# A nanobody against a Yersinia DUF1327 protein

The starting design is a nanobody that lies across a strand and a helix of its target, a DUF1327 domain-containing protein from Yersinia. Every structure and outcome here is a computed prediction, not a laboratory measurement.

Target sequence: MTKQYELSVKYITSKENSVDVTVALSYSQILFGEILSINCRVDKIDGESLEYYESTAINKVVALISDIANDLKEAAISQAAIDSNVLAIIENAEANDRLCQKVS

Starting nanobody: QVQLVESGGGSVQAGGSLRLSCAASGRTSSLINMAWFRQAPGKERENVAVIYWATGNTYYAESVKGRFTISRDNAKNTVYLQMNSLKPEDTAVYYCAAQLIRGGKYIFSDDYYYWGQGTQVTVSS

Structure prediction before any mutation:
Amino acid sequence: MTKQYELSVKYITSKENSVDVTVALSYSQILFGEILSINCRVDKIDGESLEYYESTAINKVVALISDIANDLKEAAISQAAIDSNVLAIIENAEANDRLCQKVS
Amino acid sequence: QVQLVESGGGSVQAGGSLRLSCAASGRTSSLINMAWFRQAPGKERENVAVIYWATGNTYYAESVKGRFTISRDNAKNTVYLQMNSLKPEDTAVYYCAAQLIRGGKYIFSDDYYYWGQGTQVTVSS
């Protein structure tokens, strides 16, 4: 079976001026398949729904993964290696810094 | 749920141009990407172009690179496919499709579950 990846909202935490959304990247349909999580800070907008914050955060993570994968692919890294190496790089960066906080 | 409606199909001579439109309505805040597919008689449906909603990043099938351009108008929730230098082998039914975030989740997949009705493009030699 071919491995599948998924993004899912793990936690949502309301702060004074932001909503922090933790997005997990996982192997789909695998027990304990979580690979990493990314904390996204989304500006608080009065009247917006829970779905808005979830969608905004997931879209930010999709964009980030796509940009990093593109950069690595242009550096002549194979597509399979990009998938594996990009995920490892994101996991290490999260341990020291929040990638979505820099984008938001 | 999202509803997708294509328009702009028709007949054109080889070397000509057409512009397809796909309007999305419903849960459009959950869009991840929109795509164009096509299916010629007796052939499998194939992905032609994709546009990611948040970034505007695009991807094209090799057979259409340099001739087709996918674009979007976020205010209208509409995607366009500008088809230039058309060839008889571009003759197909063209479908709009979308991937959405559902229940706080998005699965990376080549599968699409939201489809328009299709619009016929015919390119005569």
């Amino acid at each position: 079976m071919t491995k599948q990846y998924e993004l899912s909202v793990k936690y949502i935490t309301s702060k004074e001026n932001s909503v922090d959304v933790t997005v997990a990247l996982s192997y789909s349909q695998i027990l304990f398949g979580e690979i990493l999580s990314i904390n996204c800070r989304v500006d608080k907008i009065d009247g917006e729904s829970l779905e808005y914050y979830e969608s905004t955060a997931i879209n930010k993570v999709v964009a980030l993964i796509s940009d990093i994968a593109n950069d690595l692919k242009e550096a002549a890294i194979s597509q399979a290696a990009i998938d594996s190496n990009v995920l490892a790089i994101i996991e290490n960066a999260e341990a020291n810094d929040r990638l979505c906080q820099k984008v938001s | 749920q999202v509803q997708l409606v294509e328009s702009g199909g028709g007949s054109v001579q080889a070397g000509g141009s057409l512009r397809l439109s796909c309007a999305a309505s419903g849960r459009t805040s959950s869009l991840i990407n929109m795509a164009w597919f096509r299916q010629a008689p007796g052939k499998e449906r194939e992905n032609v172009a994709v546009i990611y909603w948040a970034t505007g990043n695009t991807y094209y099938a090799e057979s259409v690179k340099g001739r087709f351009t996918i674009s979007r108008d976020n205010a209208k929730n509409t995607v366009y496919l500008q088809m230039n230098s058309l060839k008889p082998e571009d003759t197909a039914v063209y479908y709009c499709a979308a991937q959405l975030i559902r229940g706080g989740k998005y699965i990376f997949s080549d599968d699409y579950y939201y489809w328009g009705q299709g619009t016929q493009v015919t390119v005569s030699s």

Numbering runs sequentially along each chain, without an antibody scheme. In the binder's CDR3, Gly104, Tyr106 and Phe108 form backbone hydrogen bonds with target Val9, Leu7 and Tyr5, extending the target's sheet. CDR1, CDR2 and binder Ile101 meet the helix between target Ser55 and Ala63.

All swaps are in the binder. Each variant is built on and compared with the parent sequence, the best design so far.

## I32R, Y106F, I107L

Binder Ile32 and Tyr106 rest on target Val62, and Ile107 on target Gln4. This variant should bind far less avidly than the parent sequence. It has no reliable pose. Arginine's charge may suit the nonpolar Val62 patch poorly, though any of the swaps could be responsible.

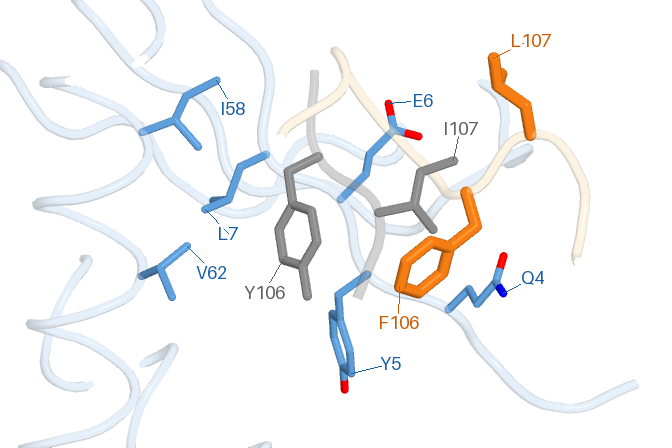
Y106F and I107L overlaid on the parent pose near target Gln4, Leu7 and Val62, with old side chains gray, new ones orange and target residues blue. Dashes in these pictures mark polar contacts in a single prediction; the text follows the consensus of the predictions, so the two can differ.

## I32V, A54M

Binder Ile32 contacts target Val62, and Ala54 in CDR2 contacts target Asn59. Modeling suggests that the binder gains affinity with these swaps, and both are carried forward. Val32 keeps the Val62 contact, Met54 extends to target Lys60, and binder Phe108 picks up target Ile65. Methionine's flexible chain plausibly covers more helix than alanine can, but neither swap is tested alone.

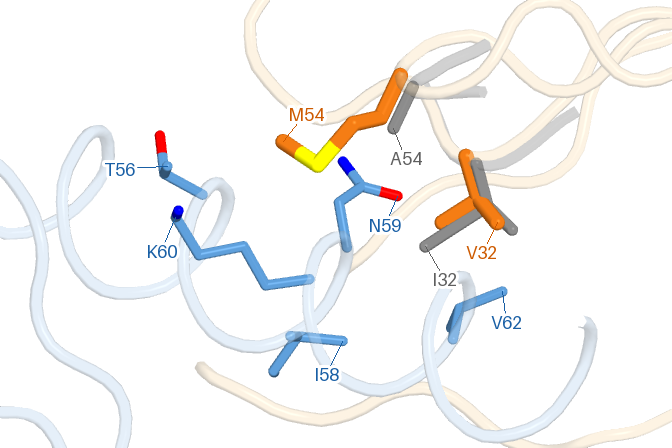
A54M and I32V beside target Asn59, Lys60 and Val62.

## Y52H, T55V, Y59L

In the binder's CDR2, Tyr52 leans on target Val62, Thr55 meets target Ala63, and Tyr59 grazes target Ser66 and Asn70. These swaps yield a much looser predicted binder, with no dependable placement. The smaller, more polar histidine may cover Val62 less well than tyrosine.

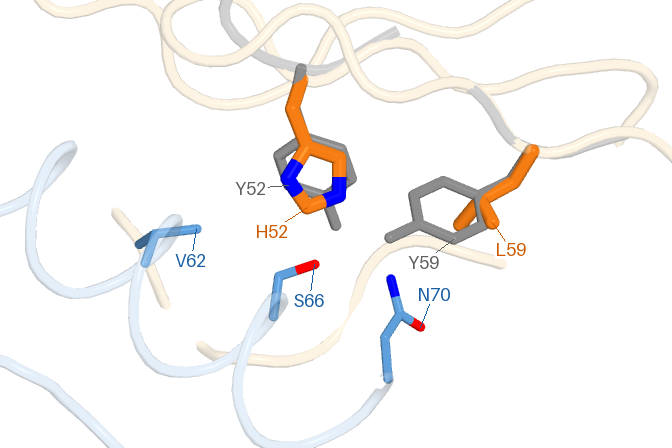
Y59L and Y52H overlaid on the parent pose near target Val62, Ser66 and Asn70.

## Y106L, F108L

Both aromatics pair with the target strand through their backbones. Binder Tyr106 also touches target Val62, while Phe108 nestles among target Tyr5, Leu7, Val62 and Ile65. With these leucines, the binder is expected to underperform the parent sequence badly.

The backbone bonds survive, but Leu106 shifts to target Ile58 and Leu108 loses Val62 and Ile65. Leucine seems too short to bridge strand and helix as the rings do.

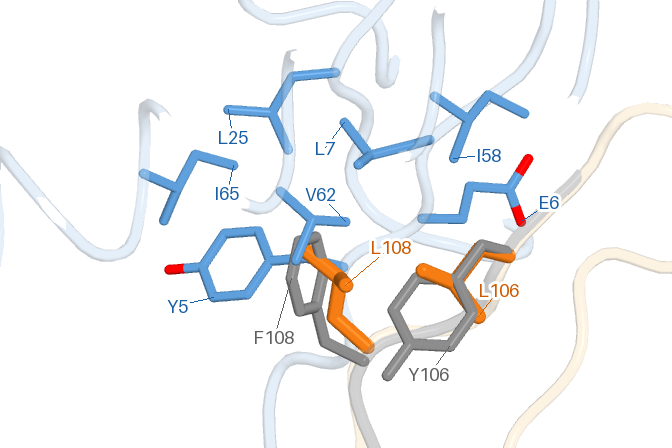
F108L and Y106L among target Tyr5, Leu7, Ile58, Val62 and Ile65.

## M54L, T55F

Binder Met54 lies against target Asn59 and Lys60, and Thr55 against target Ala63. This variant should bind less avidly than the parent sequence. The new side chains touch the same target residues, so the contacts do not explain the decline.

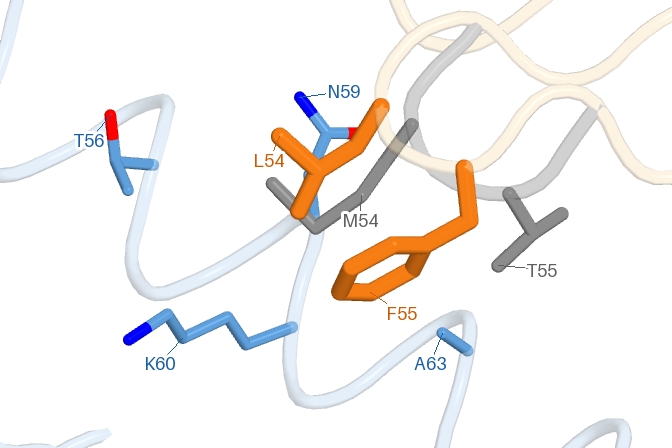
M54L and T55F beside target Asn59, Lys60 and Ala63.

## L31I, T55G, K105R, I107V

Binder Leu31 hydrogen-bonds to target Asn59 through its backbone, and Thr55 touches target Ala63. Lys105 forms a salt bridge with target Glu6 and contacts Ser8, while Ile107 meets target Gln4. The modeled binder gains affinity, and all four swaps join the parent sequence.

Ile31 and Arg105 preserve their predecessors' contacts, Gly55 has no stable contact, and Val107 adds target Glu6. Arginine pairs well with a carboxylate and valine favors strands, so either might help, but the gain belongs to the set.

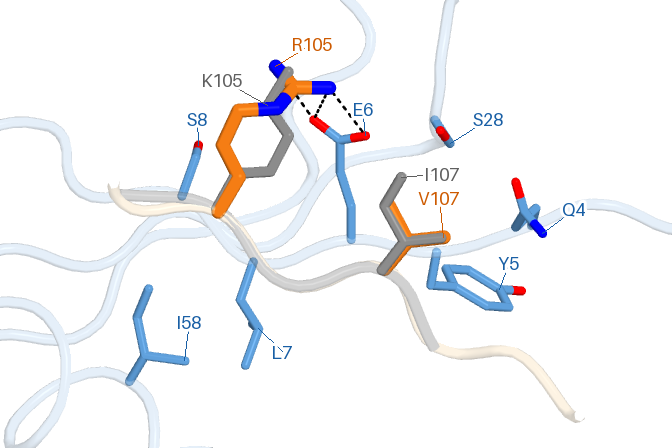
K105R and I107V along target Gln4, Glu6 and Ser8.

## I31Y, I101L, Y106R

Binder Ile31 bonds to target Asn59, Ile101 sits on target Ser55 and Ile58, and Tyr106 spans target Leu7 and Val62. The swaps yield a far looser binder in the prediction, without a trustworthy pose. One possible cause is that Arg106 brings charge to a hydrophobic surface.

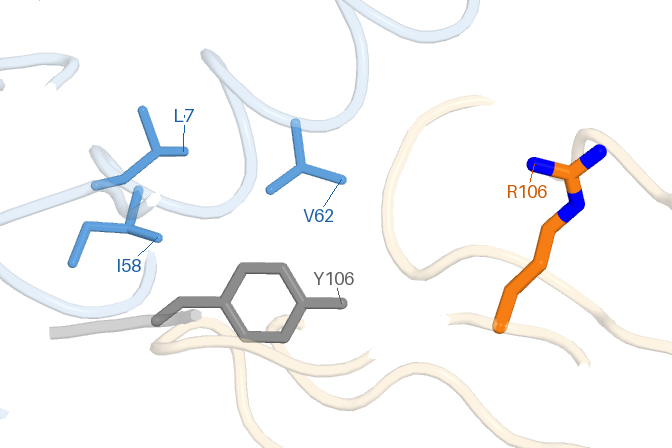
Y106R overlaid on the parent pose near target Leu7, Ile58 and Val62.

## Y59T, I101V, D111E

Binder Tyr59 skims target Ser66 and Asn70, Ile101 contacts target Ser55 and Ile58, and Asp111 has no lasting contact. With these swaps, the binder is predicted to outbind the parent sequence, which it now replaces. Val101 keeps the same partners, and neither Thr59 nor Glu111 holds a contact. The contacts leave this gain unexplained.

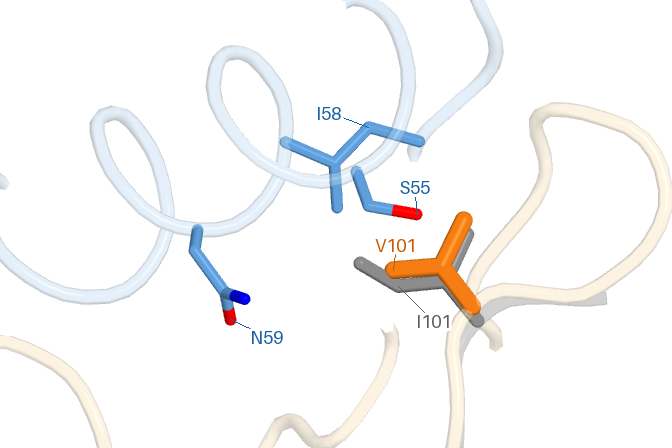
I101V beside target Ser55, Ile58 and Asn59.

## I31T, F108W

Binder Ile31 bonds to target Asn59, and Phe108 fills the space between the target's strand and helix. This variant should bind much less avidly than the parent sequence, and its placement is uncertain. Tryptophan may be too bulky for that space, or Thr31 may unsettle CDR1.

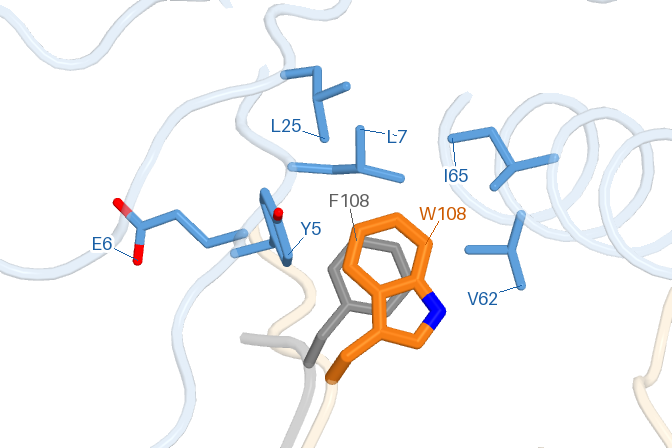
F108W among target Tyr5, Leu7, Val62 and Ile65.

## G104I, Y106N

Binder Gly104 and Tyr106 pair with target Val9 and Leu7, with the tyrosine also on target Val62. Modeling suggests a large loss of affinity and gives no credible pose. Isoleucine may restrict a backbone that needs glycine's freedom, and asparagine lacks the ring's packing surface.

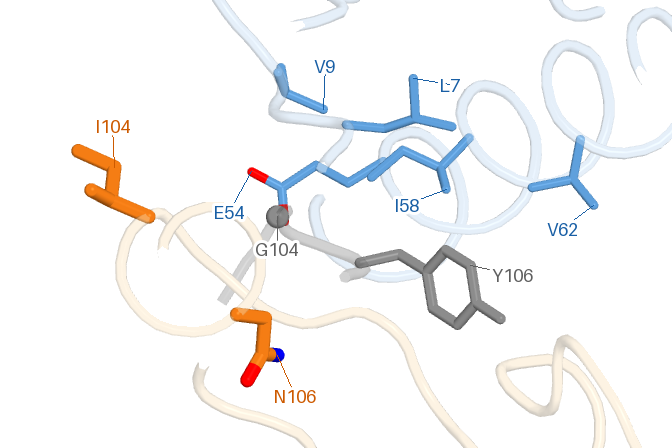
G104I and Y106N overlaid on the parent pose near target Leu7, Val9 and Val62.

## N57Y, Y106K, F108L, S109R

Binder Asn57 hydrogen-bonds to target Asn70, Tyr106 and Phe108 share target Val62, and Ser109 brushes target Gln4. These swaps yield a much looser predicted binder, with unresolved contacts. Losing both rings is a likely contributor, as in the earlier leucine variant.

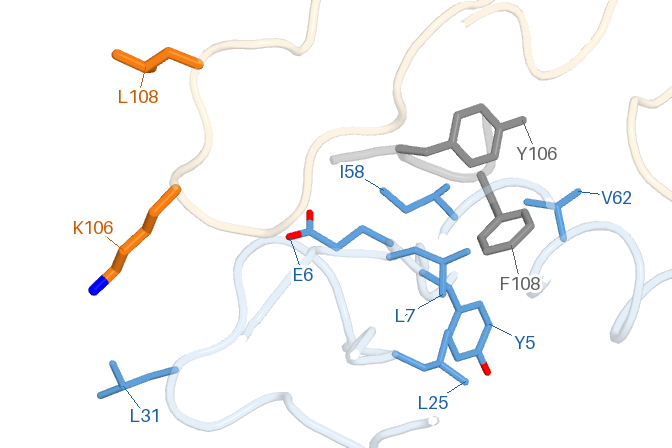
F108L and Y106K overlaid on the parent pose near target Tyr5, Leu7 and Val62.

## S29N, N57S, V101Y, G104T

Binder Ser29 grazes target Tyr52, Ser55 and Asn59, and Asn57 bonds to target Asn70. Val101 lies on target Ser55 and Ile58, and Gly104 pairs with target Val9. The variant is expected to fall far short of the parent sequence. No clear pose emerges, perhaps because larger side chains at 101 and 104 crowd CDR3 against the helix.

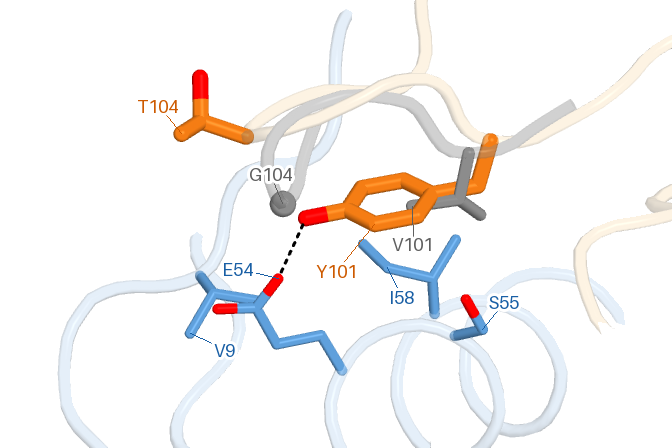
V101Y and G104T near target Val9, Ser55 and Ile58.

## S29H, V32G, N57D, G103L

Binder Ser29 and Gly103 lightly touch the target helix, the latter at Glu54. Val32 covers target Val62, and Asn57 bonds to target Asn70. This variant should bind far less avidly than the parent sequence, and it has no reliable placement. Gly32 removes a packing side chain, and Asp57 might be repelled by nearby target Asp67.

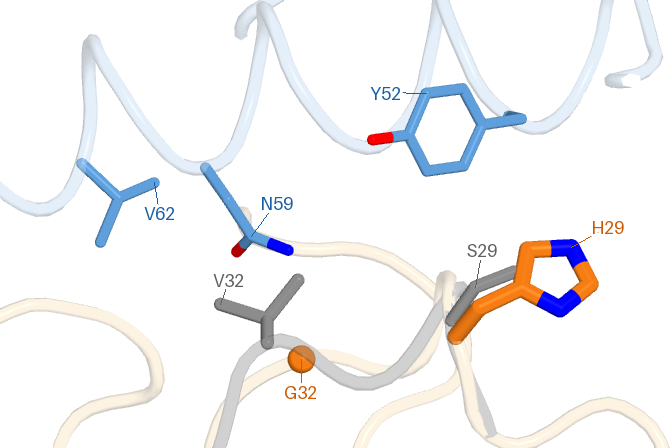
S29H and V32G overlaid on the parent pose near target Tyr52, Asn59 and Val62.

## S30L, G104W, V107S

Binder Ser30 hydrogen-bonds to target Ser55, Gly104 pairs with target Val9, and Val107 contacts target Gln4 and Glu6. The modeled binder loses much of its affinity.

Trp104 keeps the backbone bond and lies on target Glu51 and Glu54, while Leu30 trades its hydrogen bond for contact with Glu51. Ser107 gives up its packing and bonds to the target's Tyr5 backbone. New hydrogen bonds also link binder Ser29 to target Ser55 and binder Asn57 to target Asp67. These additions apparently fail to compensate, possibly because greasy side chains now cover charged glutamates.

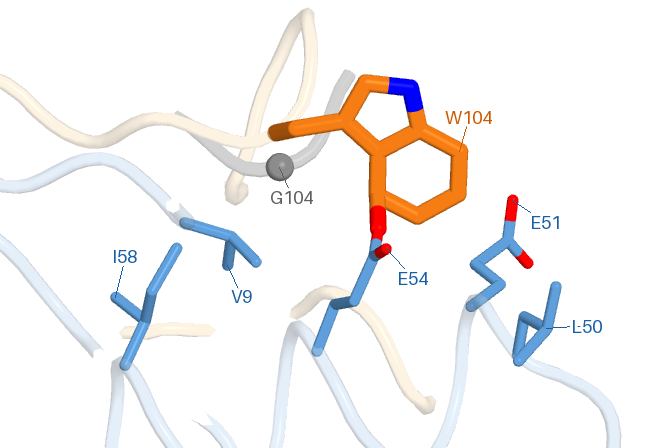
G104W beside target Val9, Glu51 and Glu54.

## S30T, I31A, V32I

In the binder's CDR1, Ser30 and Ile31 bond to target Ser55 and Asn59, and Val32 touches target Val62. The swaps yield a far looser predicted binder with no convincing pose. Ile32 is accommodated in the starting design, so suspicion falls more on Thr30 or Ala31, which could alter the loop's shape.

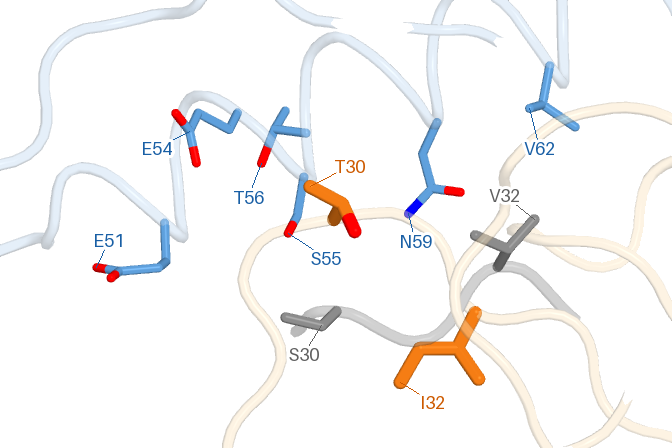
V32I and S30T overlaid on the parent pose near target Ser55, Asn59 and Val62.

## S29I, Y106N

Binder Ser29 skims the target helix around Ser55, and Tyr106 spans target Leu7 and Val62. With this pair, the binder is expected to trail the parent sequence by a wide margin. Its pose is unresolved. Asn106 again accompanies a large loss, which suggests, without proving, that the ring matters.

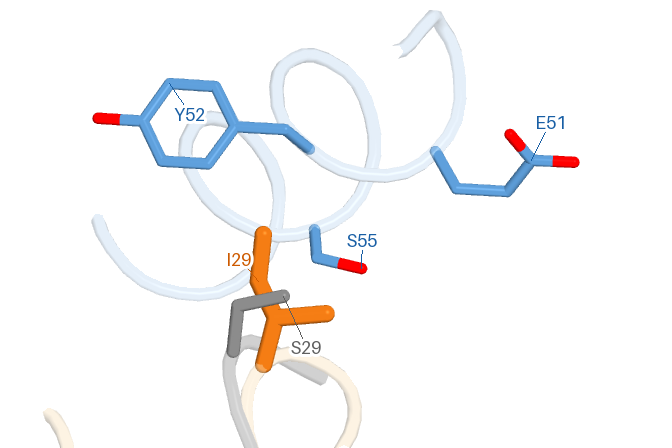
S29I overlaid on the parent pose near target Glu51, Tyr52 and Ser55.

## R27K, S30G, V32T, R105Y

Binder Arg27 brushes target Glu51, Ser30 bonds to target Ser55, and Val32 touches target Val62. Arg105 forms the salt bridge with target Glu6 and contacts Ser8. This variant should bind much less avidly than the parent sequence.

Tyr105 offers Glu6 a neutral hydrogen bond in place of the salt bridge, and Gly30 loses the Ser55 bond. Those losses plausibly outweigh Thr32's new bond to target Asn59. Binder Lys27 makes no stable contact, Asn57 switches from target Asn70 to Asp67, and Val107 leaves Glu6.

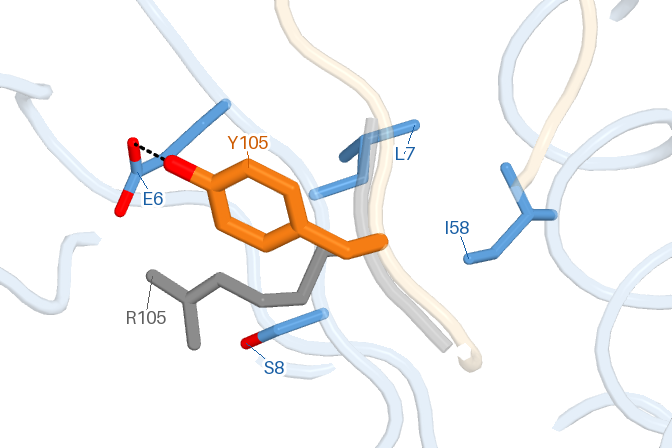
R105Y beside target Glu6, Leu7 and Ser8.

## The resulting design

The best design is the Y59T, I101V, D111E variant, which also carries L31I, I32V, A54M, T55G, K105R and I107V. It is predicted to bind far better than the starting design, with a confidently modeled interface.

Final sequence: QVQLVESGGGSVQAGGSLRLSCAASGRTSSIVNMAWFRQAPGKERENVAVIYWMGGNTTYAESVKGRFTISRDNAKNTVYLQMNSLKPEDTAVYYCAAQLVRGGRYVFSDEYYYWGQGTQVTVSS

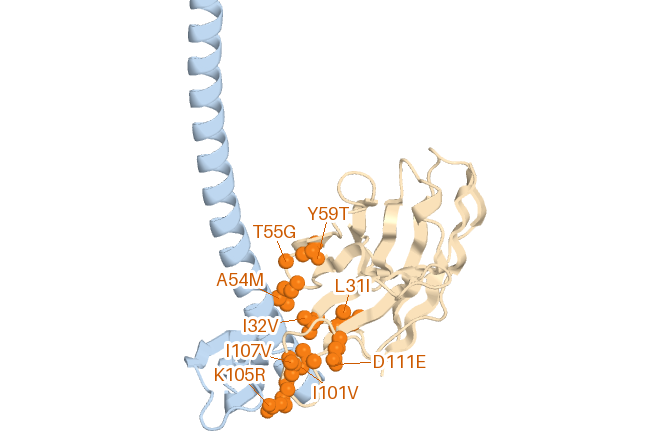
The final complex, with the target pale blue, the binder pale orange and side chains that differ from the start as orange spheres.

## What the target wants

The predictions favor a CDR3 whose backbone pairs with target Tyr5, Leu7 and Val9. On the binder, they favor glycine at 104, a positive side chain at 105 facing target Glu6, and a small branched residue at 107. Tyr106 and Phe108 supply rings that bridge strand and helix. Every variant replacing Gly104 or either ring fares far worse, although always alongside other swaps.

Along the target helix, the favored design places binder Val32 and Tyr52 on target Val62, Val101 on target Ser55 and Ile58, and flexible Met54 across target Asn59, Lys60 and Ala63. Binder Ser30, the Ile31 backbone and Asn57 hydrogen-bond to target Ser55, Asn59 and Asn70, respectively.

The predictions argue against charge near target Val62, extra bulk at binder positions 101, 104 and 108, and giving up the Glu6 salt bridge or the Ser55 hydrogen bond. Since the swaps come in groups, these single-position preferences remain inferences.